# An antibody Fv against a PLAT domain protein from Umezawaea

The target is a PLAT domain-containing protein from Umezawaea, and the sequence used may represent a single domain of it. The site spans several strands, their neighbouring loops and the N-terminus.

Target sequence: MQRSRLAAVALGPLCAMTMTGTAAAAADSGRSAPVRVDIEPGRGIVVTPDDYWYIRGTFSFTVSVTDVGEDNDENLFAFVSVPDEIRMVGYEGERWECAAVEGGVDCSNPDLVVPGEAWPLLTITATGTGYVQDTLDVHAIADSDEWTQTGTPFVYDTSS

Starting antibody, heavy and light variable domains: VH: QVQLPESGPRLVKPSETLSLTCSVSGEFDTNIGIAWTWIRQHPGKGLEWIGNIYPNGITSYSPSLKTRLTISIDTSKNQFYLRLNSATAADTAVYYCARLPRLYFGSVEQLRGIDVWGQGTTVTVSS VL: DIVMTQSPLSLPVTPGEPASISCRSSQSLLDIFGYNALDWYLQKPGQSPQLLIYLVSNRASGVPDRFSGSGSGTYFTLKISRVEAEDVGVYYCMQFRLLRATFGQGTKVEIK

The two are predicted to dock like this:
Amino acid sequence: MQRSRLAAVALGPLCAMTMTGTAAAAADSGRSAPVRVDIEPGRGIVVTPDDYWYIRGTFSFTVSVTDVGEDNDENLFAFVSVPDEIRMVGYEGERWECAAVEGGVDCSNPDLVVPGEAWPLLTITATGTGYVQDTLDVHAIADSDEWTQTGTPFVYDTSS
Amino acid sequence: QVQLPESGPRLVKPSETLSLTCSVSGEFDTNIGIAWTWIRQHPGKGLEWIGNIYPNGITSYSPSLKTRLTISIDTSKNQFYLRLNSATAADTAVYYCARLPRLYFGSVEQLRGIDVWGQGTTVTVSS
Amino acid sequence: DIVMTQSPLSLPVTPGEPASISCRSSQSLLDIFGYNALDWYLQKPGQSPQLLIYLVSNRASGVPDRFSGSGSGTYFTLKISRVEAEDVGVYYCMQFRLLRATFGQGTKVEIK
Repeated sequence: MQRSRLAAVALGPLCAMTMTGTAAAAADSGRSAPVRVDIEPGRGIVVTPDDYWYIRGTFSFTVSVTDVGEDNDENLFAFVSVPDEIRMVGYEGERWECAAVEGGVDCSNPDLVVPGEAWPLLTITATGTGYVQDTLDVHAIADSDEWTQTGTPFVYDTSS
Repeated sequence: QVQLPESGPRLVKPSETLSLTCSVSGEFDTNIGIAWTWIRQHPGKGLEWIGNIYPNGITSYSPSLKTRLTISIDTSKNQFYLRLNSATAADTAVYYCARLPRLYFGSVEQLRGIDVWGQGTTVTVSS
Repeated sequence: DIVMTQSPLSLPVTPGEPASISCRSSQSLLDIFGYNALDWYLQKPGQSPQLLIYLVSNRASGVPDRFSGSGSGTYFTLKISRVEAEDVGVYYCMQFRLLRATFGQGTKVEIK
């Protein structure tokens, strides 16, 4: 049984739905993960006005994980999920160890960090084939033992 | 076929350190998502998870044992180790080492529960 | 910590009877990947435990199809459609939703 990617509900760039502000989901200010994941576009990524990543060739992005809890944290796992059209071709980051797997990249960093501190920055270089519209997701867990996740919608398009 | 024999002293005196070695025979998979695991079973009782170690040295420990517990790994020797400091009679148990391929997010066909268990070794903590 | 509670703790059966064991968790076992992180193990008398079912319903290699698992969230069931003499032992559920595992107390299955 293949581990499912979390279903990405892609709001297409052509959907300009007005959010009424009827608070369907109140901010969950009482539930906080002990780590925060941030991803940022690097080379080869064009960020559209609708906040999609538009990509045609080899590209890079960064993963930053920050201890936002009250205690020190350590022994970080970070998992990058991408559709089959995308694969990692390299990575860089102090004390990061990554391996490409079917469906993404499994990474780890053993460092101990203190509240407010981030683990060393991870840069992933990837490439793709064909056409896909999906989400790039990063899931993280450290010794503080709670999953956190972030993602960004993207289009990969090698057609001219 | 992978086997996980446990070894170490069978008798440990109170306040001393309980130390065990798990030797991995056959193919030793160093995938970062495979946990190498210690589990124990007290006389007449159920199973208790002790902790995991991954090939890169990352650990996860049972909270009740964490302050006394060290798990370590030597991938060049295909071995991982259990140290439990300040042993008491309450640490008397059968100790198992095991393999848990769980944090591999690419393909579920590679995910299993604890799919290989050692035969177990009895450790008695007594004067 | 996620507490795992099994029922019953003792289950005497006659060969050929069905058997059913439940496992309840104090929190949902649904992980962020959409899997319920619940395994079943069997420890036969005098042996090490062995994996029976992983991720709720997947039989391990060599496990007969009379064993089946089901459930989601906080409630899970292991069923044996017709118990055989070789099925005696203690059955454990185990959760691993996060980085720390916990076992249920065990259910002892005996032939009458």

Numbering runs sequentially along each chain and follows no antibody scheme. Antibody residues are marked heavy or light. All structures are models, and every verdict on binding is a prediction drawn from them, with nothing measured.

At the start, heavy CDR2 and CDR3 lie over target Phe77 and Phe79, and heavy CDR1 meets target Asp106 and Cys107. The light chain covers the target's stretch from His139 to Trp147 and reaches its N-terminus. Each mutant makes one change to the best design so far and is compared with it.

## Light CDR1 and heavy CDR2

With asparagine in place of light Asp31, the mutant performs on a par with the starting design in silico. Neither residue keeps in contact with the target, so the charge seems to matter little. The antibody moves somewhat and heavy Ile32 leaves target Asp106. Aspartate stays.

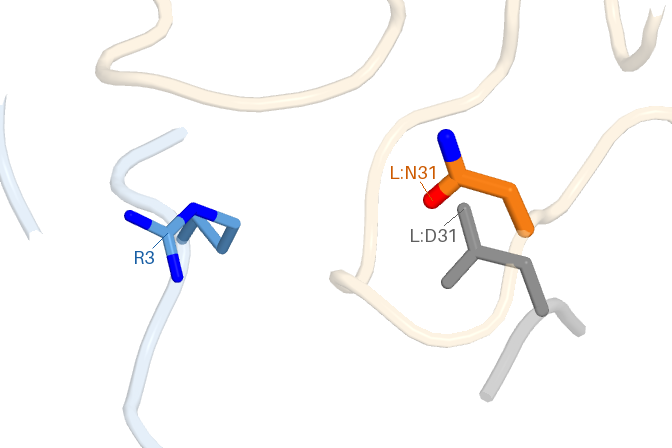
Asparagine in place of light Asp31 near target Arg3, with the old side chain gray, the new one orange and target residues blue, as in all close-ups. Throughout, dashed lines are the polar contacts of just the one model drawn; the discussion ignores those that don't recur across predictions.

Histidine in place of heavy Ile58 underperforms by a wide margin in silico and is dropped. The isoleucine, in CDR2, rests against target Asn75, Phe77 and Pro110. A flat, polar ring may fit this largely nonpolar patch poorly, but the mutant cannot be placed reliably on the target, so its contacts are unknown.

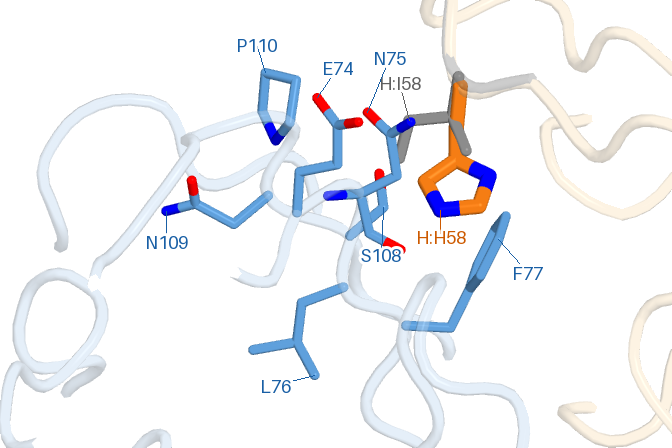
Histidine in place of heavy Ile58, laid onto the earlier design's pose beside target Asn75, Phe77 and Pro110.

## Heavy CDR3

A mutant with aspartate in place of heavy Tyr104 underperforms badly in silico and is discarded. The tyrosine only grazes target Arg3 and Asp106. No trustworthy binding position emerges for the mutant, though repulsion from target Asp106 and nearby Glu102 is a plausible cause.

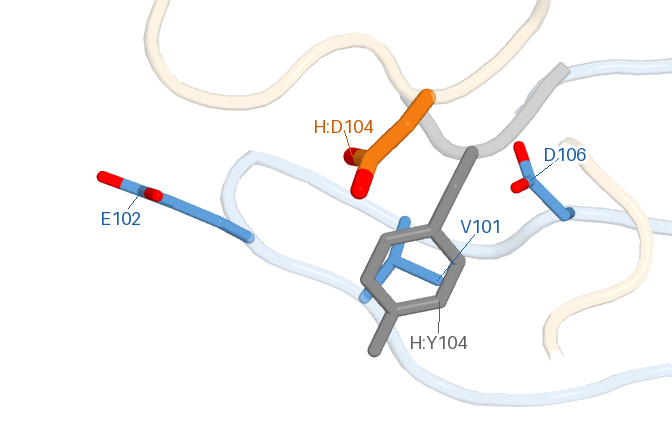
Aspartate in place of heavy Tyr104, with target Val101, Glu102 and Asp106.

Glycine in place of the same heavy Tyr104 outperforms the starting design in silico and becomes the best design so far. Its backbone hydrogen-bonds to target Arg3. Heavy Leu103 reaches target Phe79, and heavy Phe105 gains target Ser81 while leaving Trp147. Removing a little-used ring, without adding a charge, probably lets the loop settle against the strands.

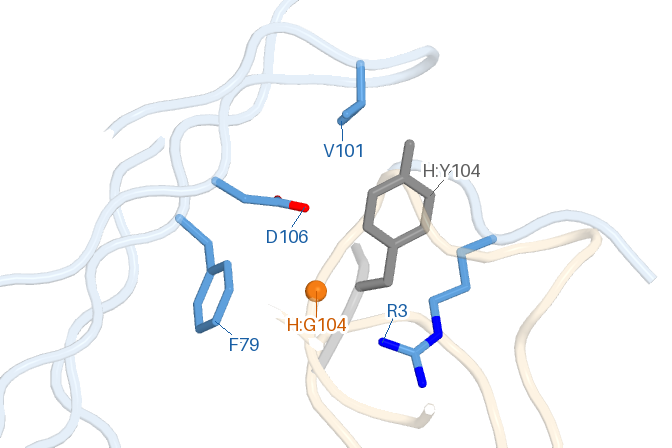
Glycine in place of heavy Tyr104, with target Arg3, Phe79, Val101 and Asp106.

Valine in place of heavy Leu111 underperforms in silico, so leucine is retained. The leucine leans on target Arg3, which the shorter valine fails to reach. The backbone hydrogen bonds from heavy Arg102 and Gly104 to that arginine disappear, as does the contact of heavy Leu103 with target Phe79. Although heavy Ile58 and Phe105 pick up other contacts, the leucine appears to help hold the loop in position.

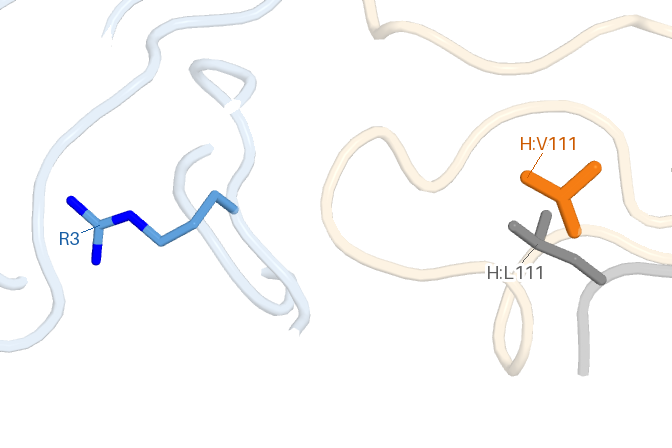
Valine in place of heavy Leu111, with target Arg3.

## Light CDR3 and CDR1

The mutant with glycine in place of light Leu98 outperforms the best design so far in silico and takes over from it. The leucine, in CDR3, sits against target Ile141, Asp145 and Trp147, which glycine merely skims. Its neighbours make up for this: light Arg97 forms a salt bridge with target Glu146, light Leu99 reaches Ala142, and light Phe33 trades Phe79 for His139. Some hydrogen bonds to target Arg3 are lost. The extra room or flexibility may let light CDR3 fit the target's loop more closely.

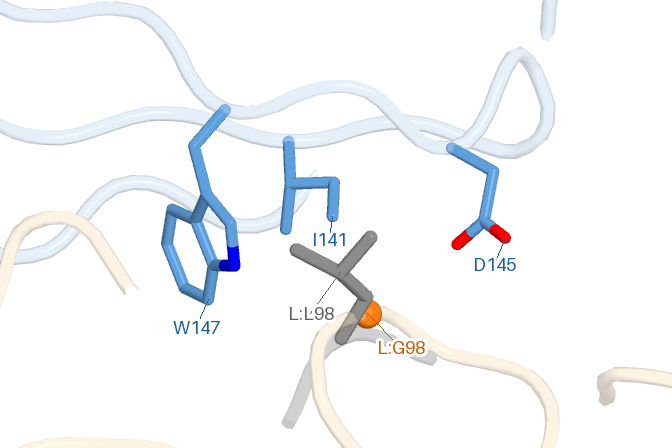
Glycine in place of light Leu98, with target Ile141, Asp145 and Trp147.

Putting arginine in place of the new light Gly98 gives a mutant that underperforms heavily in silico, and glycine stays. The arginine contacts target Asp145 and forms a salt bridge with Glu146. However, the antibody is displaced, light Arg97 loses its backbone hydrogen bond to target Trp147, and light Leu99 gains Asp145 but lets go of Phe77 and Ala142. As with leucine, bulk here seems to cost the neighbours more than it contributes.

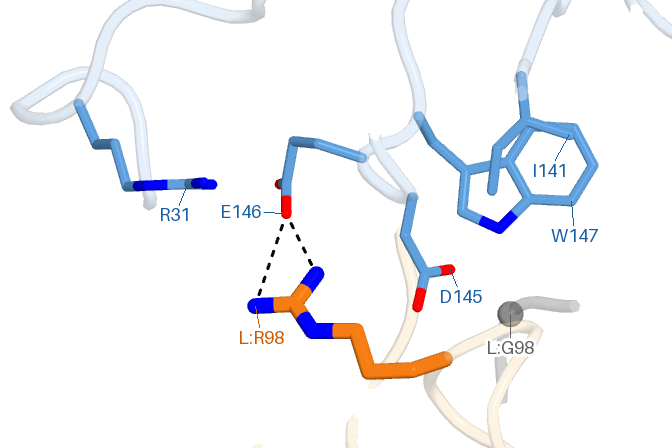
Arginine in place of light Gly98, with target Ile141, Asp145, Glu146 and Trp147.

Valine in place of light Asp31 makes no appreciable difference in silico and is not kept. The aspartate has no lasting target contact, and valine only brushes target Trp147 as the antibody repositions. Like asparagine before it, this suggests a tolerant position on the margin of the interface.

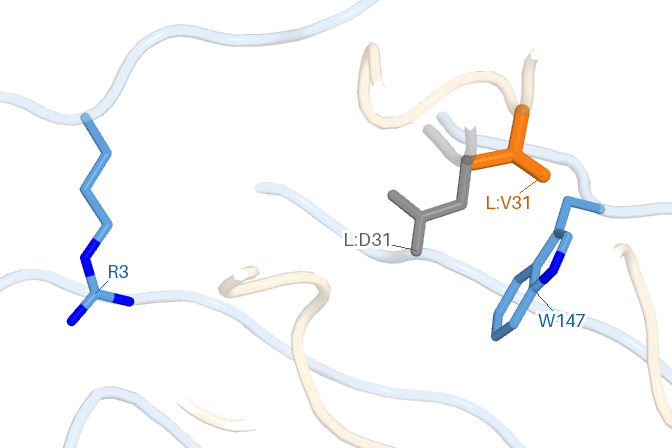
Valine in place of light Asp31, with target Arg3 and Trp147.

With asparagine in place of light Arg100, the mutant underperforms severely in silico and is set aside. This CDR3 arginine forms salt bridges with target Asp143 and Asp145 and hydrogen-bonds to the Asp143 backbone. The short, neutral asparagine does none of this. Light Leu99 also loses target Ala142, and heavy Leu103 and Phe105 lose target Phe79 and Ser81, respectively. The arginine thus looks like an anchor for both chains.

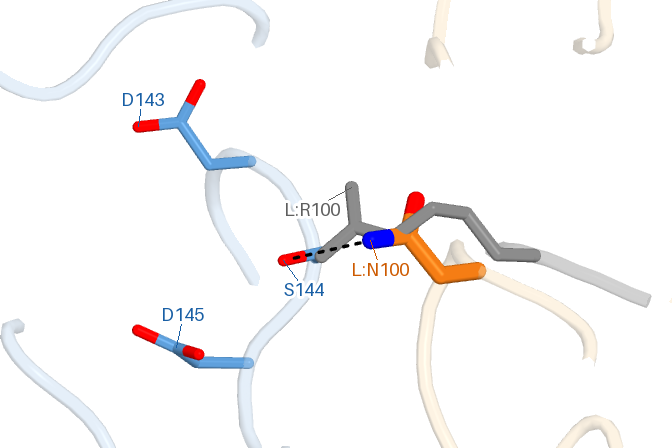
Asparagine in place of light Arg100, with target Asp143, Ser144 and Asp145.

Arginine in place of light Leu99 roughly matches the best design so far in silico, and leucine remains. The arginine preserves the leucine's contacts with target Phe77, Ile141 and Ala142 and its backbone hydrogen bond to Asp145. It adds a hydrogen bond to the target Asn75 backbone, while heavy Lys66 gains a salt bridge with target Glu74. The cost of partly burying a charge may cancel these additions.

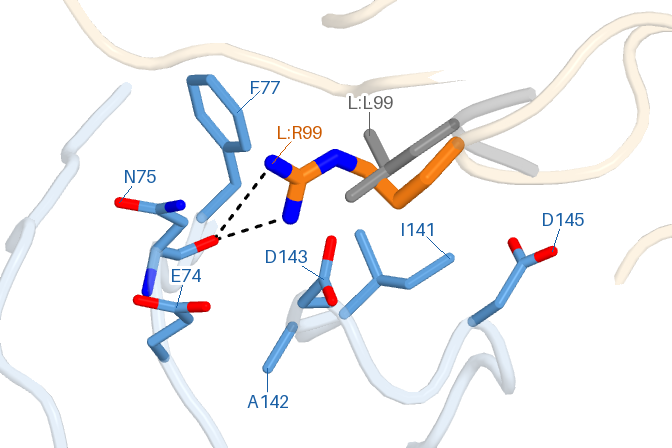
Arginine in place of light Leu99, with target Asn75, Phe77, Ile141, Ala142 and Asp145.

Tyrosine in place of light Gly34 leaves performance in silico about level and is not adopted. Glycine at this CDR1 position stays clear of the target, whereas the ring reaches target Ala8. That small contact may be worth little, or it may be offset by light Arg97 coming close to the like charge of target Arg31.

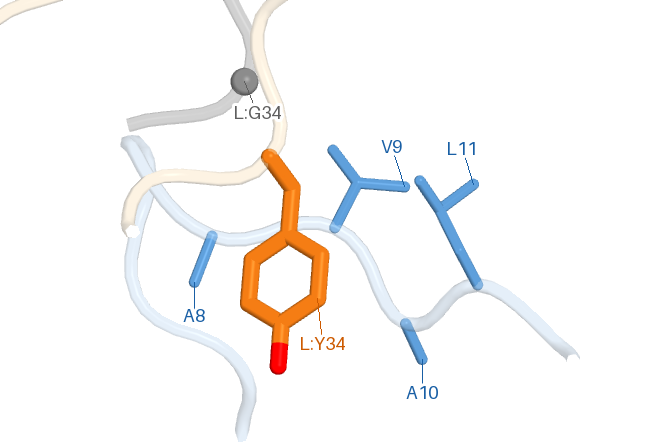
Tyrosine in place of light Gly34, with target Ala8 to Leu11.

## The CDR3 loops of both chains

A mutant carrying tyrosine in place of heavy Gly106 neither outperforms nor underperforms in silico, so glycine is kept. Glycine has only a glancing contact with target Glu102. Tyrosine lies against target Val101 and Asp106 and hydrogen-bonds to the latter, with some movement of the antibody. The contacts do not explain why this brings no gain.

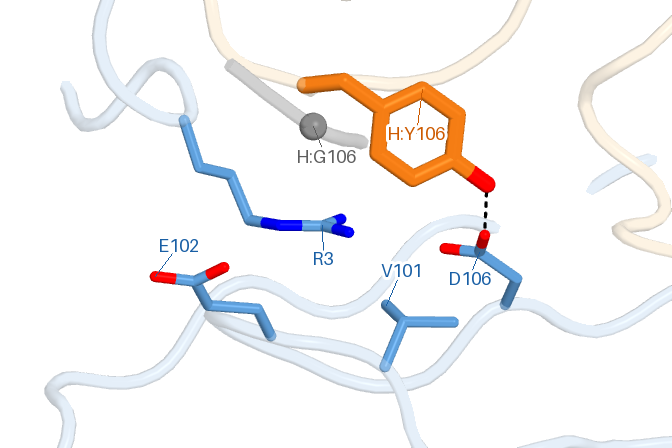
Tyrosine in place of heavy Gly106, with target Val101, Glu102 and Asp106.

Histidine in place of light Arg97 performs much the same in silico and is not carried forward. The salt bridge to target Glu146 goes, along with the contact between light Phe33 and target His139, but the backbone hydrogen bond to target Trp147 survives. The salt bridge therefore seems dispensable, and the backbone may be the more useful part of this residue.

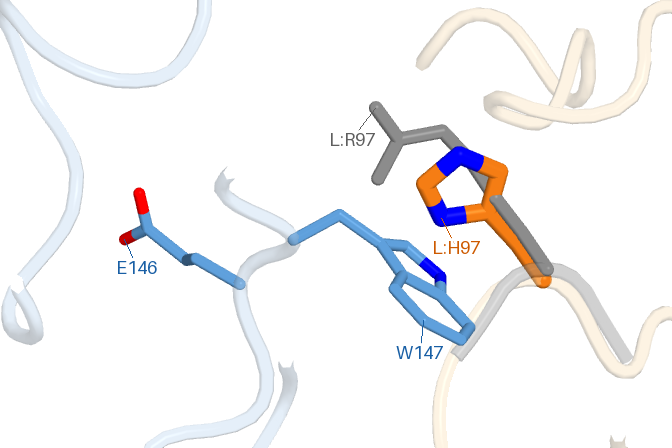
Histidine in place of light Arg97, with target Glu146 and Trp147.

## Heavy CDR2 and the CDR1 loops

Lysine in place of heavy Tyr54 underperforms sharply in silico and is rejected. The CDR2 tyrosine lies against target Phe77, while lysine finds no lasting partner. The antibody slides, heavy Ile58 and Leu103 also leave Phe77, and heavy Ile32 leaves target Cys107. New contacts from heavy Phe105 and Lys66 do not compensate. The ring probably organizes a hydrophobic cluster around Phe77 that a flexible, charged side chain cannot support.

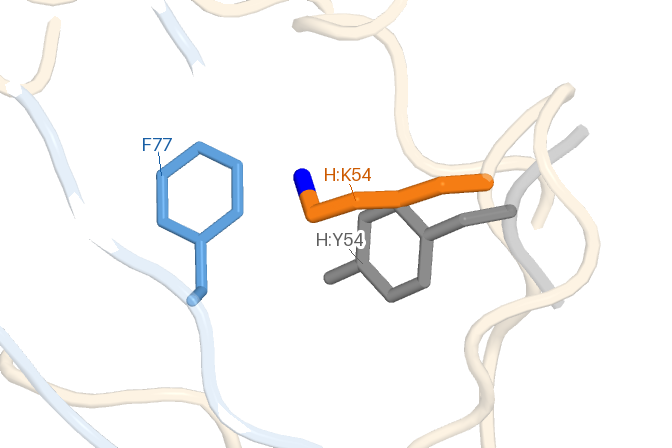
Lysine in place of heavy Tyr54, with target Phe77.

With glycine in place of heavy Asn31, the mutant outperforms the best design so far in silico and replaces it. The CDR1 asparagine only just reaches target Val101 and Asp106, and glycine holds no contact itself. Next door, however, heavy Ile32 gains target Phe77 and Cys98, and heavy Phe105 reaches target Gly103. Trimming the side chain appears to give these hydrophobic residues a closer fit.

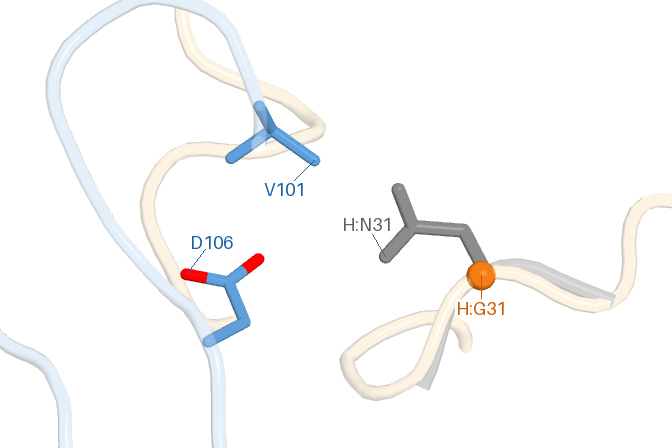
Glycine in place of heavy Asn31, with target Val101 and Asp106.

Asparagine in place of light Tyr35 comes out about even in silico, and tyrosine stays. The CDR1 tyrosine rests on target Arg3 and hydrogen-bonds to its backbone, whereas asparagine makes only faint contact with target Gln2 and Arg3. This particular hold on the N-terminus seems to add little.

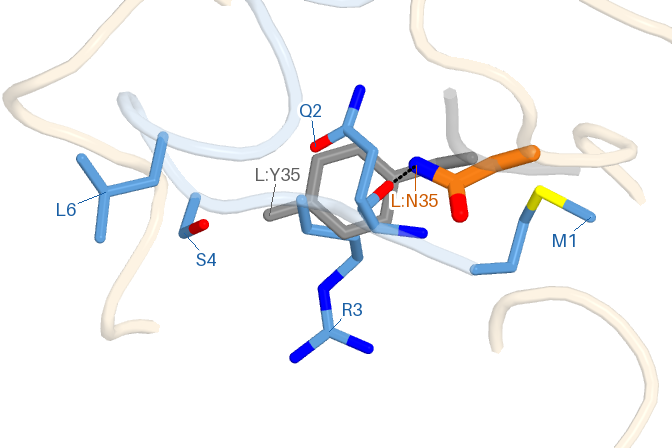
Asparagine in place of light Tyr35, with target Met1 to Ser4 and Leu6.

## The resulting design

The best design overall has glycine in place of heavy Asn31, heavy Tyr104 and light Leu98. It far outperforms the starting design in silico, and its interface is predicted with confidence.

Final sequences: VH: QVQLPESGPRLVKPSETLSLTCSVSGEFDTGIGIAWTWIRQHPGKGLEWIGNIYPNGITSYSPSLKTRLTISIDTSKNQFYLRLNSATAADTAVYYCARLPRLGFGSVEQLRGIDVWGQGTTVTVSS VL: DIVMTQSPLSLPVTPGEPASISCRSSQSLLDIFGYNALDWYLQKPGQSPQLLIYLVSNRASGVPDRFSGSGSGTYFTLKISRVEAEDVGVYYCMQFRGLRATFGQGTKVEIK

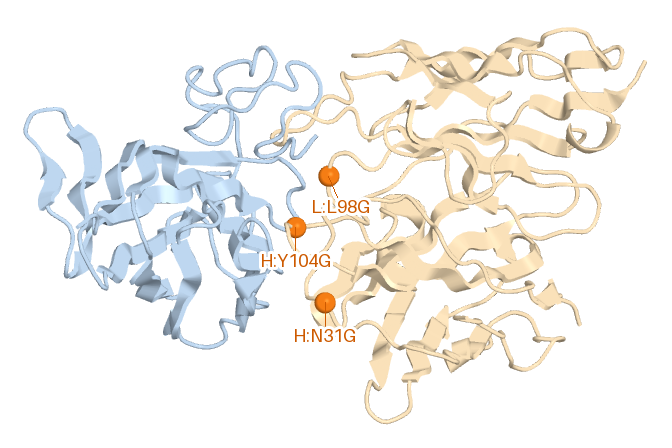
The whole final complex, with the target pale blue, the antibody pale orange and the side chains that differ from the start as orange spheres.

## What this target wants

The predictions favor a hydrophobic cluster around target Phe77, with an aromatic ring at heavy 54 and an aliphatic side chain at heavy 58. Heavy Ile32, heavy Leu103 and light Leu99 complete it, and heavy Phe105 covers the adjoining strand from target Phe79 to Ser81. Leucine is preferred to valine at heavy 111, probably for its reach to target Arg3.

At the target's acidic loop, the models favor arginine at light 100, paired with Asp143 and Asp145. Backbone hydrogen bonds from light 97 and 99 run alongside it and persist through the side-chain changes tried at those two positions.

Glycine is favored at heavy 31, heavy 104 and light 98, where it appears to let neighbouring residues engage the target better. The changes tried at light 31, 34, 35, 97 and 99 and at heavy 106 leave predicted binding about the same, even when they add contacts.

The predictions argue against lysine at heavy 54, histidine at heavy 58, an acid at heavy 104, bulk at light 98, and a short neutral side chain at light 100.